Designing a minibinder against GspS-beta

The target is GspS-beta, a pilot lipoprotein of the type II secretion system of Vibrio owensii.

Target sequence: MARIQVISLLLLGATIQGCTAQSHYHQAITNQLAQNRSSLLIHDTQSLTGLNIIDSEVKDDTIQLTVQMPTLTESQAKTLPTSIAQAYCTQSDTLRLLNSGVRYHLSVLNQQLVPLTSFYVDSSQCP

The starting binder, 92 residues long: DELSIIKAVMLLFLSEAGGQASKKVVKKFEKLEKKYKKNNSDDVSADEVRDAVKEFFGDNISEDLFDYIFERAADLYVLLKALLEVVKESQQ

Computed backbone of the complex, before any changes:
Amino acid sequence: MARIQVISLLLLGATIQGCTAQSHYHQAITNQLAQNRSSLLIHDTQSLTGLNIIDSEVKDDTIQLTVQMPTLTESQAKTLPTSIAQAYCTQSDTLRLLNSGVRYHLSVLNQQLVPLTSFYVDSSQCP
Amino acid sequence: DELSIIKAVMLLFLSEAGGQASKKVVKKFEKLEKKYKKNNSDDVSADEVRDAVKEFFGDNISEDLFDYIFERAADLYVLLKALLEVVKESQQ
Repeated sequence: MARIQVISLLLLGATIQGCTAQSHYHQAITNQLAQNRSSLLIHDTQSLTGLNIIDSEVKDDTIQLTVQMPTLTESQAKTLPTSIAQAYCTQSDTLRLLNSGVRYHLSVLNQQLVPLTSFYVDSSQCP
Repeated sequence: DELSIIKAVMLLFLSEAGGQASKKVVKKFEKLEKKYKKNNSDDVSADEVRDAVKEFFGDNISEDLFDYIFERAADLYVLLKALLEVVKESQQ
């Protein structure tokens, strides 16, 4: 009886503090998810033809991702943000990450490492 | 799906090698994709995917390159798919 009452009181207190604690807990989880994904993405010993991940850092809940697309033209870069956002929303693993609150900020560079475009991707862009 | 990402990476390596995937290797990846969809990503082992990739690429893919692709497959697929779409659209 005393254990049940203590648990009930703790649950009541946790509910009130839980709104604030759940917000901090959610932010901490979201940041940790971004950190885990970012560290996975930053391995600079390998590259693929046409697509290189140069750098990945985290700021708050945002993965700052720097990508090189050596063959990308300025004309192609204009439609790339829409295409990337749609692809992130369609692929189940990346969509799950966006829905957890993680965002991406992508900077896309050409072969000469000149920035062609930069943009954000988040869950608000997903239907 | 994860194995659709692996197929997209195969197309990137074919572009580099100037060849085409053999029907046997493509069917092996299709079997892995079917197993993945049925059992979730947790049920497809990295070793099964590694074997399929090595069968396709032979000695042209190192363990380090495989690990790079496999660990980043979702993001690489997304970026590669979008790149291929804008390239295709610009050629029309």

The target's site combines hydrophobic residues, including Leu48, Leu51, Met69 and Ile84, with polar ones such as Arg37, Tyr88, Gln91 and Asp93. The starting binder meets it mainly through its fourth helix. All structures and outcomes here come from prediction, not measurement. Each variant mutates the working design, the best binder so far, and is compared with it.

How would alanine 73 to leucine change the interaction with the target? It is predicted to strengthen it. Alanine on helix 4 makes no lasting contact, whereas leucine reaches target Ile42, probably burying more hydrophobic surface. Helix 1 also gains contacts. The mutation is kept.

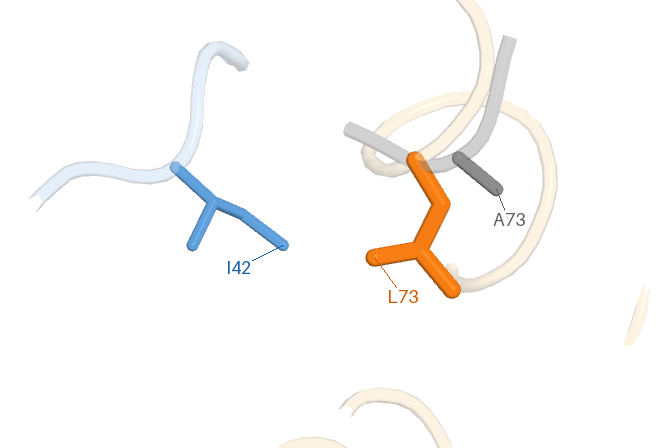
Alanine 73 (gray) to leucine (orange), with target Ile42 (blue). Only one of the repeated predictions is pictured each time, with dashes for its possible hydrogen bonds; the text goes by what most predictions agree on, which may be fewer bonds.

How is the favourability of binding affected by valine 86 to asparagine? It drops sharply in the prediction. Valine, late in helix 4, rests against target Gln76 and Leu80. Asparagine hydrogen-bonds to target Thr79, Ser83 and the Leu80 backbone, but perhaps cannot repay the cost of shedding its water. Valine stays.

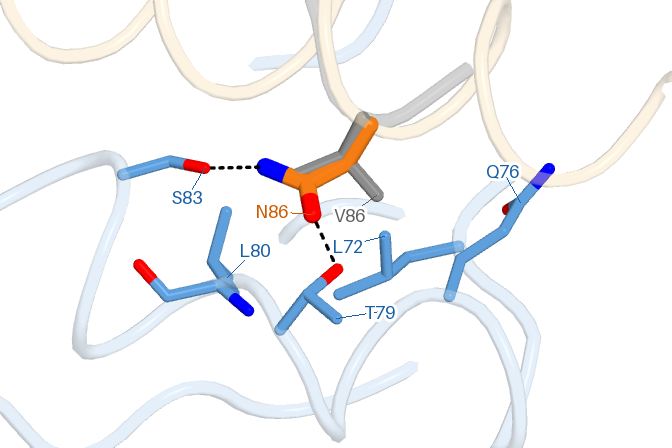
Valine 86 to asparagine, with target Gln76, Thr79, Leu80 and Ser83.

What is the net effect of aspartate 75 to tryptophan with leucine 76 to histidine? A large predicted loss, with no reliable bound arrangement. In mid-helix 4, aspartate forms a salt bridge with target Arg37 and hydrogen-bonds to target Tyr88 and Tyr104, a network tryptophan is unlikely to reproduce. Leucine's packing on target Thr45 and Leu51 may suffer too. Both mutations are dropped.

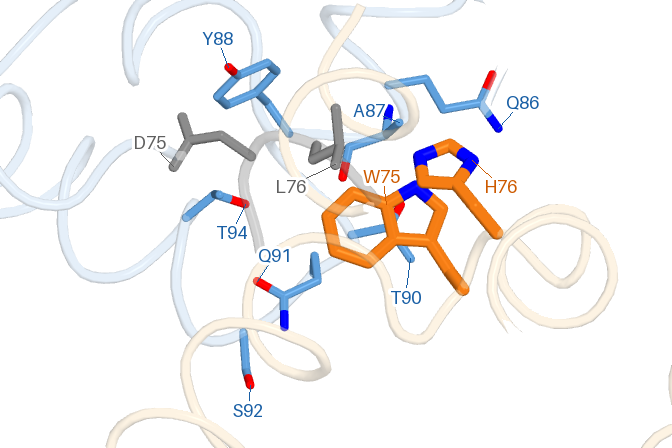
Aspartate 75 to tryptophan and leucine 76 to histidine, overlaid on the earlier pose, with target Tyr88 and Gln91.

Do lysine 7 to aspartate, lysine 35 to glutamate and leucine 79 to isoleucine disrupt association? Yes, modelled association weakens, and the variant is discarded. Positions 7 and 35 make no steady target contact. At 79, isoleucine keeps target Leu51 but trades Ile53, Val67 and Ile84 for Tyr88 and Leu106. Its branching may fit less well, though the charge reversals could also matter.

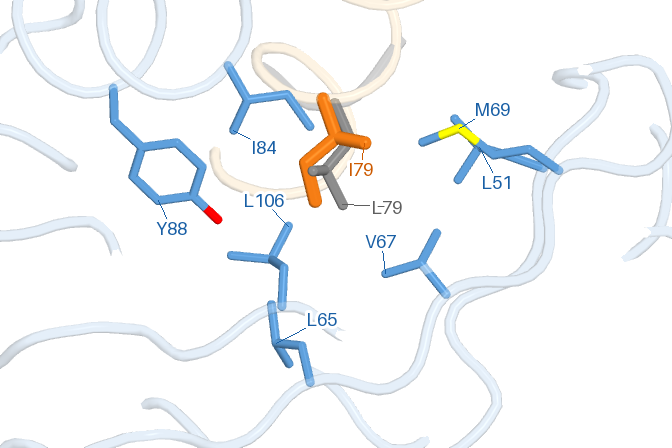
Leucine 79 to isoleucine, with target Leu51, Val67, Ile84, Tyr88 and Leu106.

How would leucine 76 to tyrosine change the interaction? The prediction suggests little change. The ring keeps target Leu51 and meets Ile53 instead of Thr45, so there seems to be room for it. The working design retains leucine.

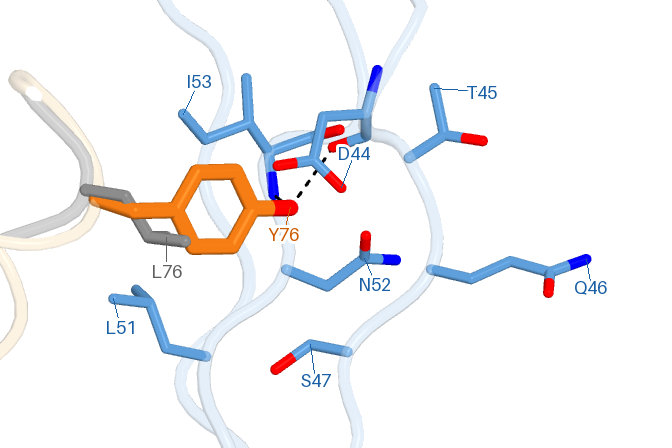
Leucine 76 to tyrosine, with target Thr45, Leu51 and Ile53.

How does favourability respond to isoleucine 6 to phenylalanine with tyrosine 77 to phenylalanine? It is computed to go up, and both are carried forward. Position 6 on helix 1 stays off the target, and either ring at 77 only grazes target Gln91. Binder Leu12 picks up target Thr49, but the contacts do not clearly explain the gain.

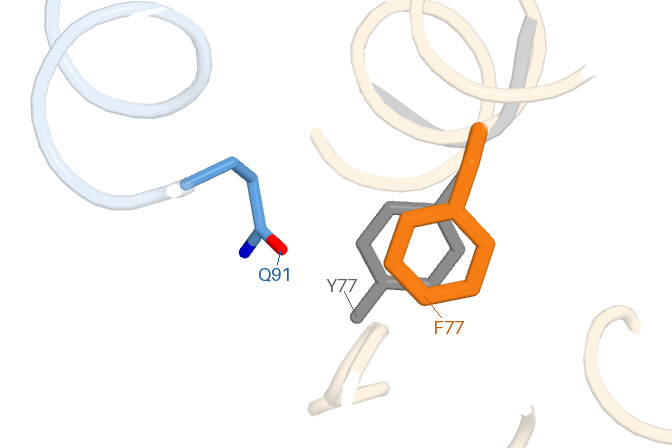
Tyrosine 77 to phenylalanine, with target Gln91.

What is the net effect of glutamate 2 to valine, tyrosine 68 to lysine and valine 87 to isoleucine? A large loss in predicted binding, so none is kept. Position 2 stays clear, the new lysine brushes target Leu40, and either residue at 87 skims target Gln76. Packing on target Ile42 and Thr49 is lost elsewhere, for no evident local reason.

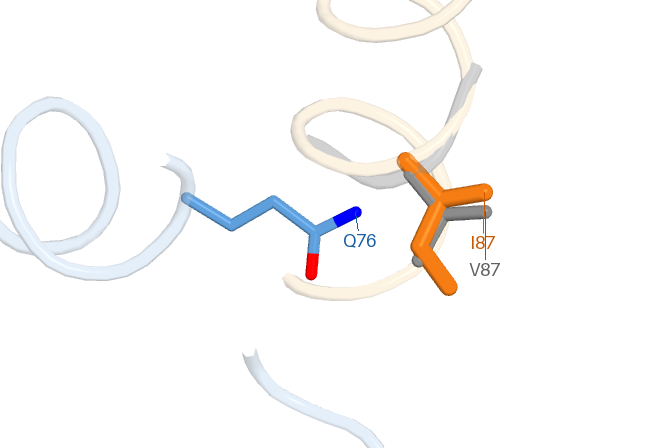
Valine 87 to isoleucine, with target Gln76.

Does leucine 11 to lysine disrupt association? Yes, severely, according to the prediction. This helix 1 leucine lies against target Leu48, while lysine finds no stable partner. A charged side chain probably suits that nonpolar patch poorly. Leucine stays.

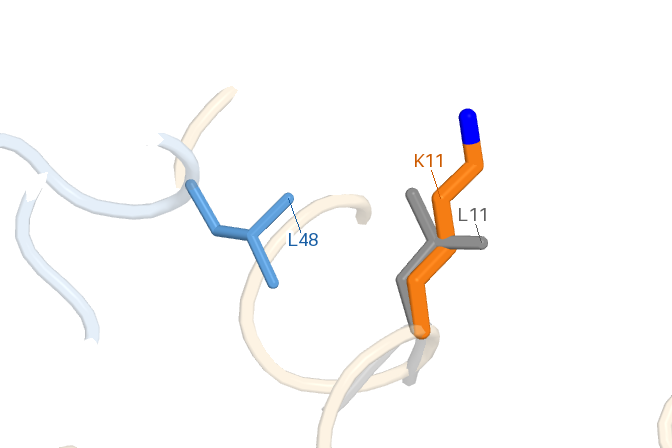
Leucine 11 to lysine, with target Leu48.

How would glutamate 16 to valine, alanine 74 to lysine and alanine 82 to histidine change the interaction? They are expected to weaken it greatly, leaving no trustworthy placement. Beforehand, Glu16 touches target Ile42, Ala74 grazes target Arg37, Asp93 and Thr94, and Ala82 sits against target Ser83 and Ile84. Replacing the alanines may cause crowding, but the effects cannot be separated. All are dropped.

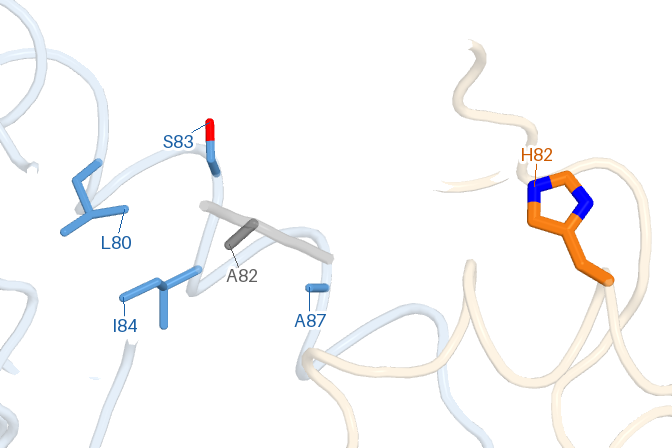
Alanine 82 to histidine, overlaid on the earlier pose, with target Ser83 and Ile84.

How is favourability affected by alanine 46 to lysine, alanine 82 to glycine and glutamate 85 to lysine? Predicted favourability rises. On helix 3, Lys46 forms a salt bridge with target Asp93, where alanine only brushed target Gln91. Gly82 exchanges side-chain packing for a backbone hydrogen bond to target Ser83. Lys85 leans on that serine, which glutamate scarcely reached, and hydrogen-bonds to target Gln86. Any of these may help, and all join the working design.

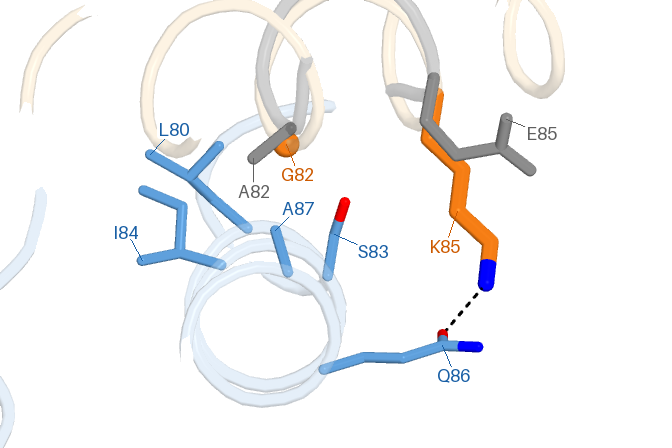
Alanine 82 to glycine and glutamate 85 to lysine, with target Ser83, Ile84 and Gln86.

What is the net effect of phenylalanine 70 to histidine with arginine 72 to serine? A large computed loss. Histidine hydrogen-bonds to target Asp93, which phenylalanine rested against. Serine, presumably too short, loses arginine's hydrogen bond to the target's Leu40 backbone and its packing on Leu40 and Ile42. The binder shifts and helix 1 loses contacts. Neither mutation is kept.

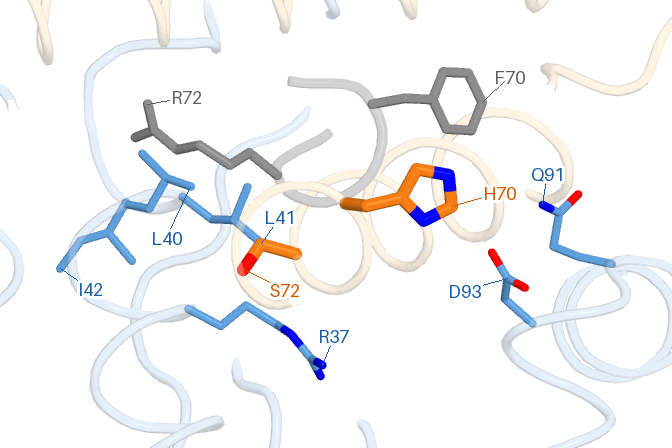
Phenylalanine 70 to histidine and arginine 72 to serine, with target Leu40, Ile42 and Asp93.

Does leucine 83 to lysine disrupt association? Yes, predicted association is far weaker, and no convincing complex emerges. This helix 4 leucine contacts target Met69, so lysine would probably bring a charge into hydrophobic surroundings. Leucine stays.

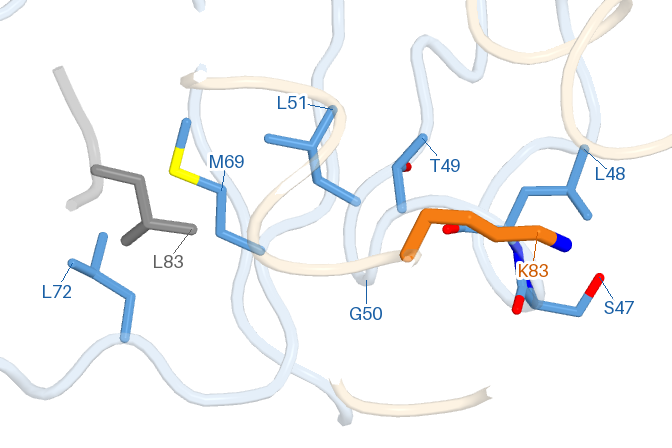
Leucine 83 to lysine, overlaid on the earlier pose, with target Leu51, Met69 and Leu72.

How would leucine 11 to arginine with glutamate 71 to lysine change the interaction? They would weaken it greatly in the model, and are discarded. Arginine hardly reaches target Leu48, leucine's partner. Lys71 keeps target Leu40 but loses glutamate's salt bridge and backbone hydrogen bond with target Arg37, which may now repel it.

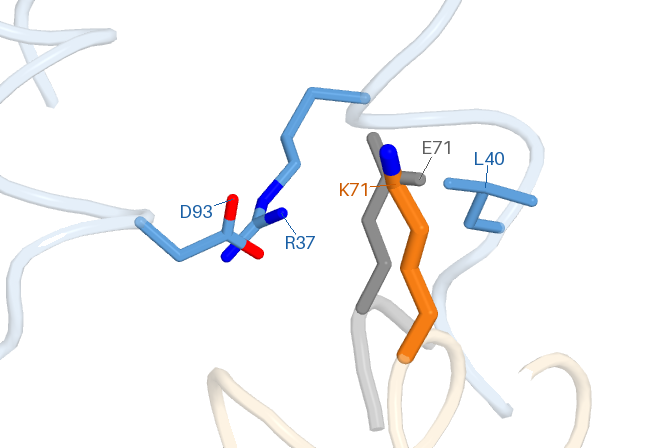
Glutamate 71 to lysine, with target Arg37, Leu40 and Asp93.

How does favourability respond to alanine 8 to asparagine, leucine 76 to alanine and leucine 83 to phenylalanine? It is predicted to fall steeply. Asn8 moves from target Thr49 to Leu48, bonding to its backbone, and Phe83 extends beyond target Met69 to Leu51, Pro70 and Leu72. Ala76, however, loses target Thr45 and Ile53. A gap there, or strain from the larger residues, may outweigh the new contacts. None is kept.

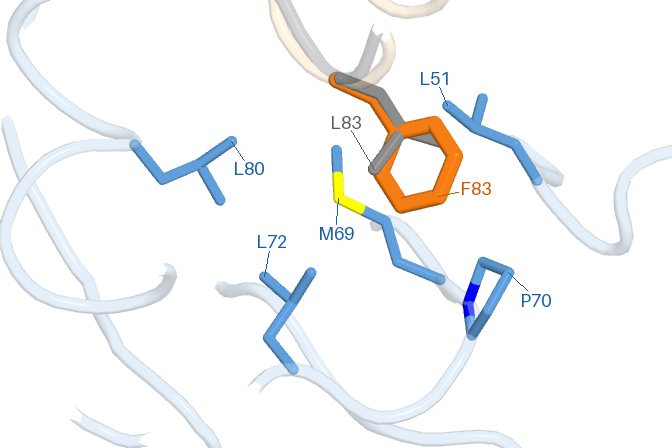
Leucine 83 to phenylalanine, with target Leu51, Met69, Pro70 and Leu72.

What is the net effect of leucine 3 to glycine with lysine 85 to glutamate? A loss in modelled binding, so both are dropped. Glutamate still touches target Ser83 but lacks the hydrogen bond to target Gln86. That suggests a role for lysine, although glycine also removes a faint contact with target Thr49.

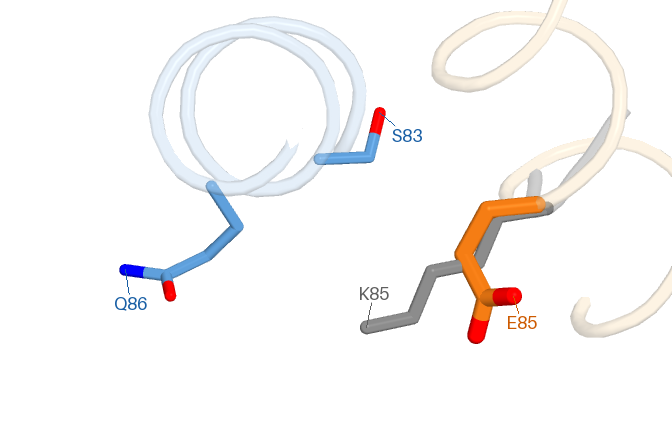
Lysine 85 to glutamate, with target Ser83 and Gln86.

Does valine 78 to tryptophan disrupt association? Yes, the predicted disruption is large, and the binder cannot be placed reliably. Valine in mid-helix 4 nestles among target Ala87, Tyr88, Gln91 and Thr94, a space probably too small for tryptophan. Valine stays.

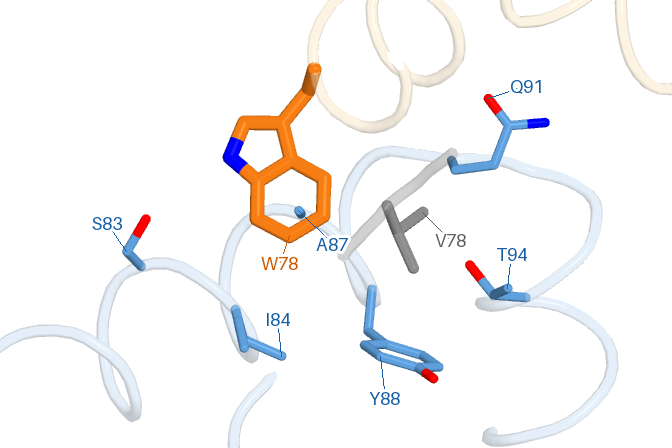
Valine 78 to tryptophan, overlaid on the earlier pose, with target Ala87, Tyr88, Gln91 and Thr94.

How would phenylalanine 77 to methionine change the interaction? It is expected to weaken it. The ring now lies against target Gln91, which methionine only skims, and binder Lys46 loses its salt bridge to target Asp93. The stiffer phenylalanine may steady this region, and it is retained.

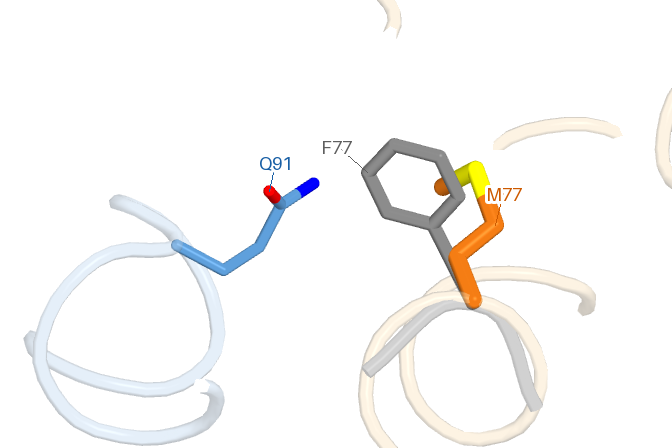
Phenylalanine 77 to methionine, with target Gln91.

How is favourability affected by aspartate 75 to glutamate, leucine 76 to phenylalanine and leucine 79 to phenylalanine? Computed favourability plunges, with no dependable pose, and the variant is discarded. Glutamate keeps the charge but may overreach target Arg37, Tyr88 and Tyr104. Phe79 may crowd leucine's place among target Leu51, Ile53, Val67, Met69 and Ile84. Tyrosine's tolerance at 76 makes that ring a less likely cause, without clearing it.

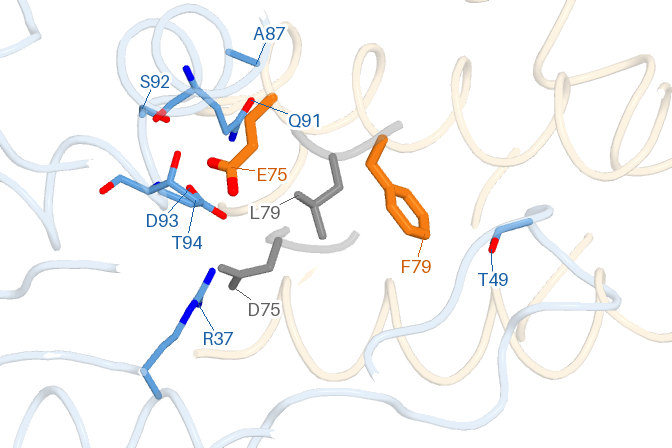
Aspartate 75 to glutamate and leucine 79 to phenylalanine, overlaid on the earlier pose, with target Arg37, Thr49 and Gln91.

The best design carries Phe6, Lys46, Leu73, Phe77, Gly82 and Lys85. It is predicted to bind far better than the start, with a confidently modelled interface.

Its sequence: DELSIFKAVMLLFLSEAGGQASKKVVKKFEKLEKKYKKNNSDDVSKDEVRDAVKEFFGDNISEDLFDYIFERLADLFVLLKGLLKVVKESQQ

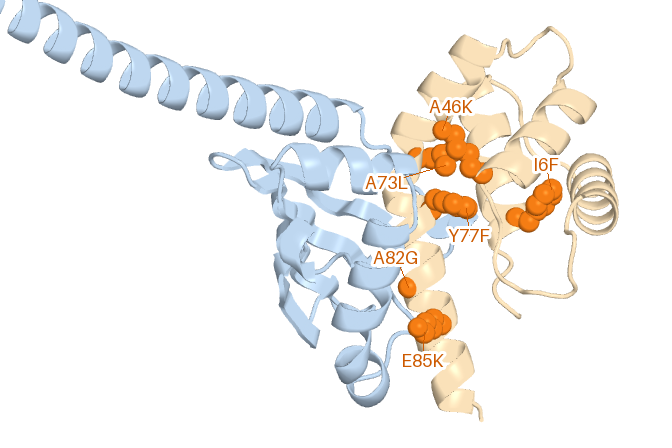
The final complex, with the target pale blue, the binder pale orange and side chains changed from the start as orange spheres.

The predictions favour a binder whose fourth helix lays moderately sized hydrophobic side chains along the site: Val78, Leu79, Leu83 and Val86, with leucine or tyrosine at 76 and phenylalanine at 77. Helix 1 supports it with Leu11 against target Leu48. Around that core, they favour Asp75 and Glu71 facing target Arg37, Arg72 reaching the target's Leu40 backbone, and the combination of Lys46, Gly82 and Lys85 by target Asp93, Ser83 and Gln86, although these preferences rest on grouped mutations.

The clearest things to avoid are lysine at binder positions 11 or 83, a polar amide at 86 and a bulky ring at 78. Added hydrogen bonds or wider contact alone do not ensure better predicted binding.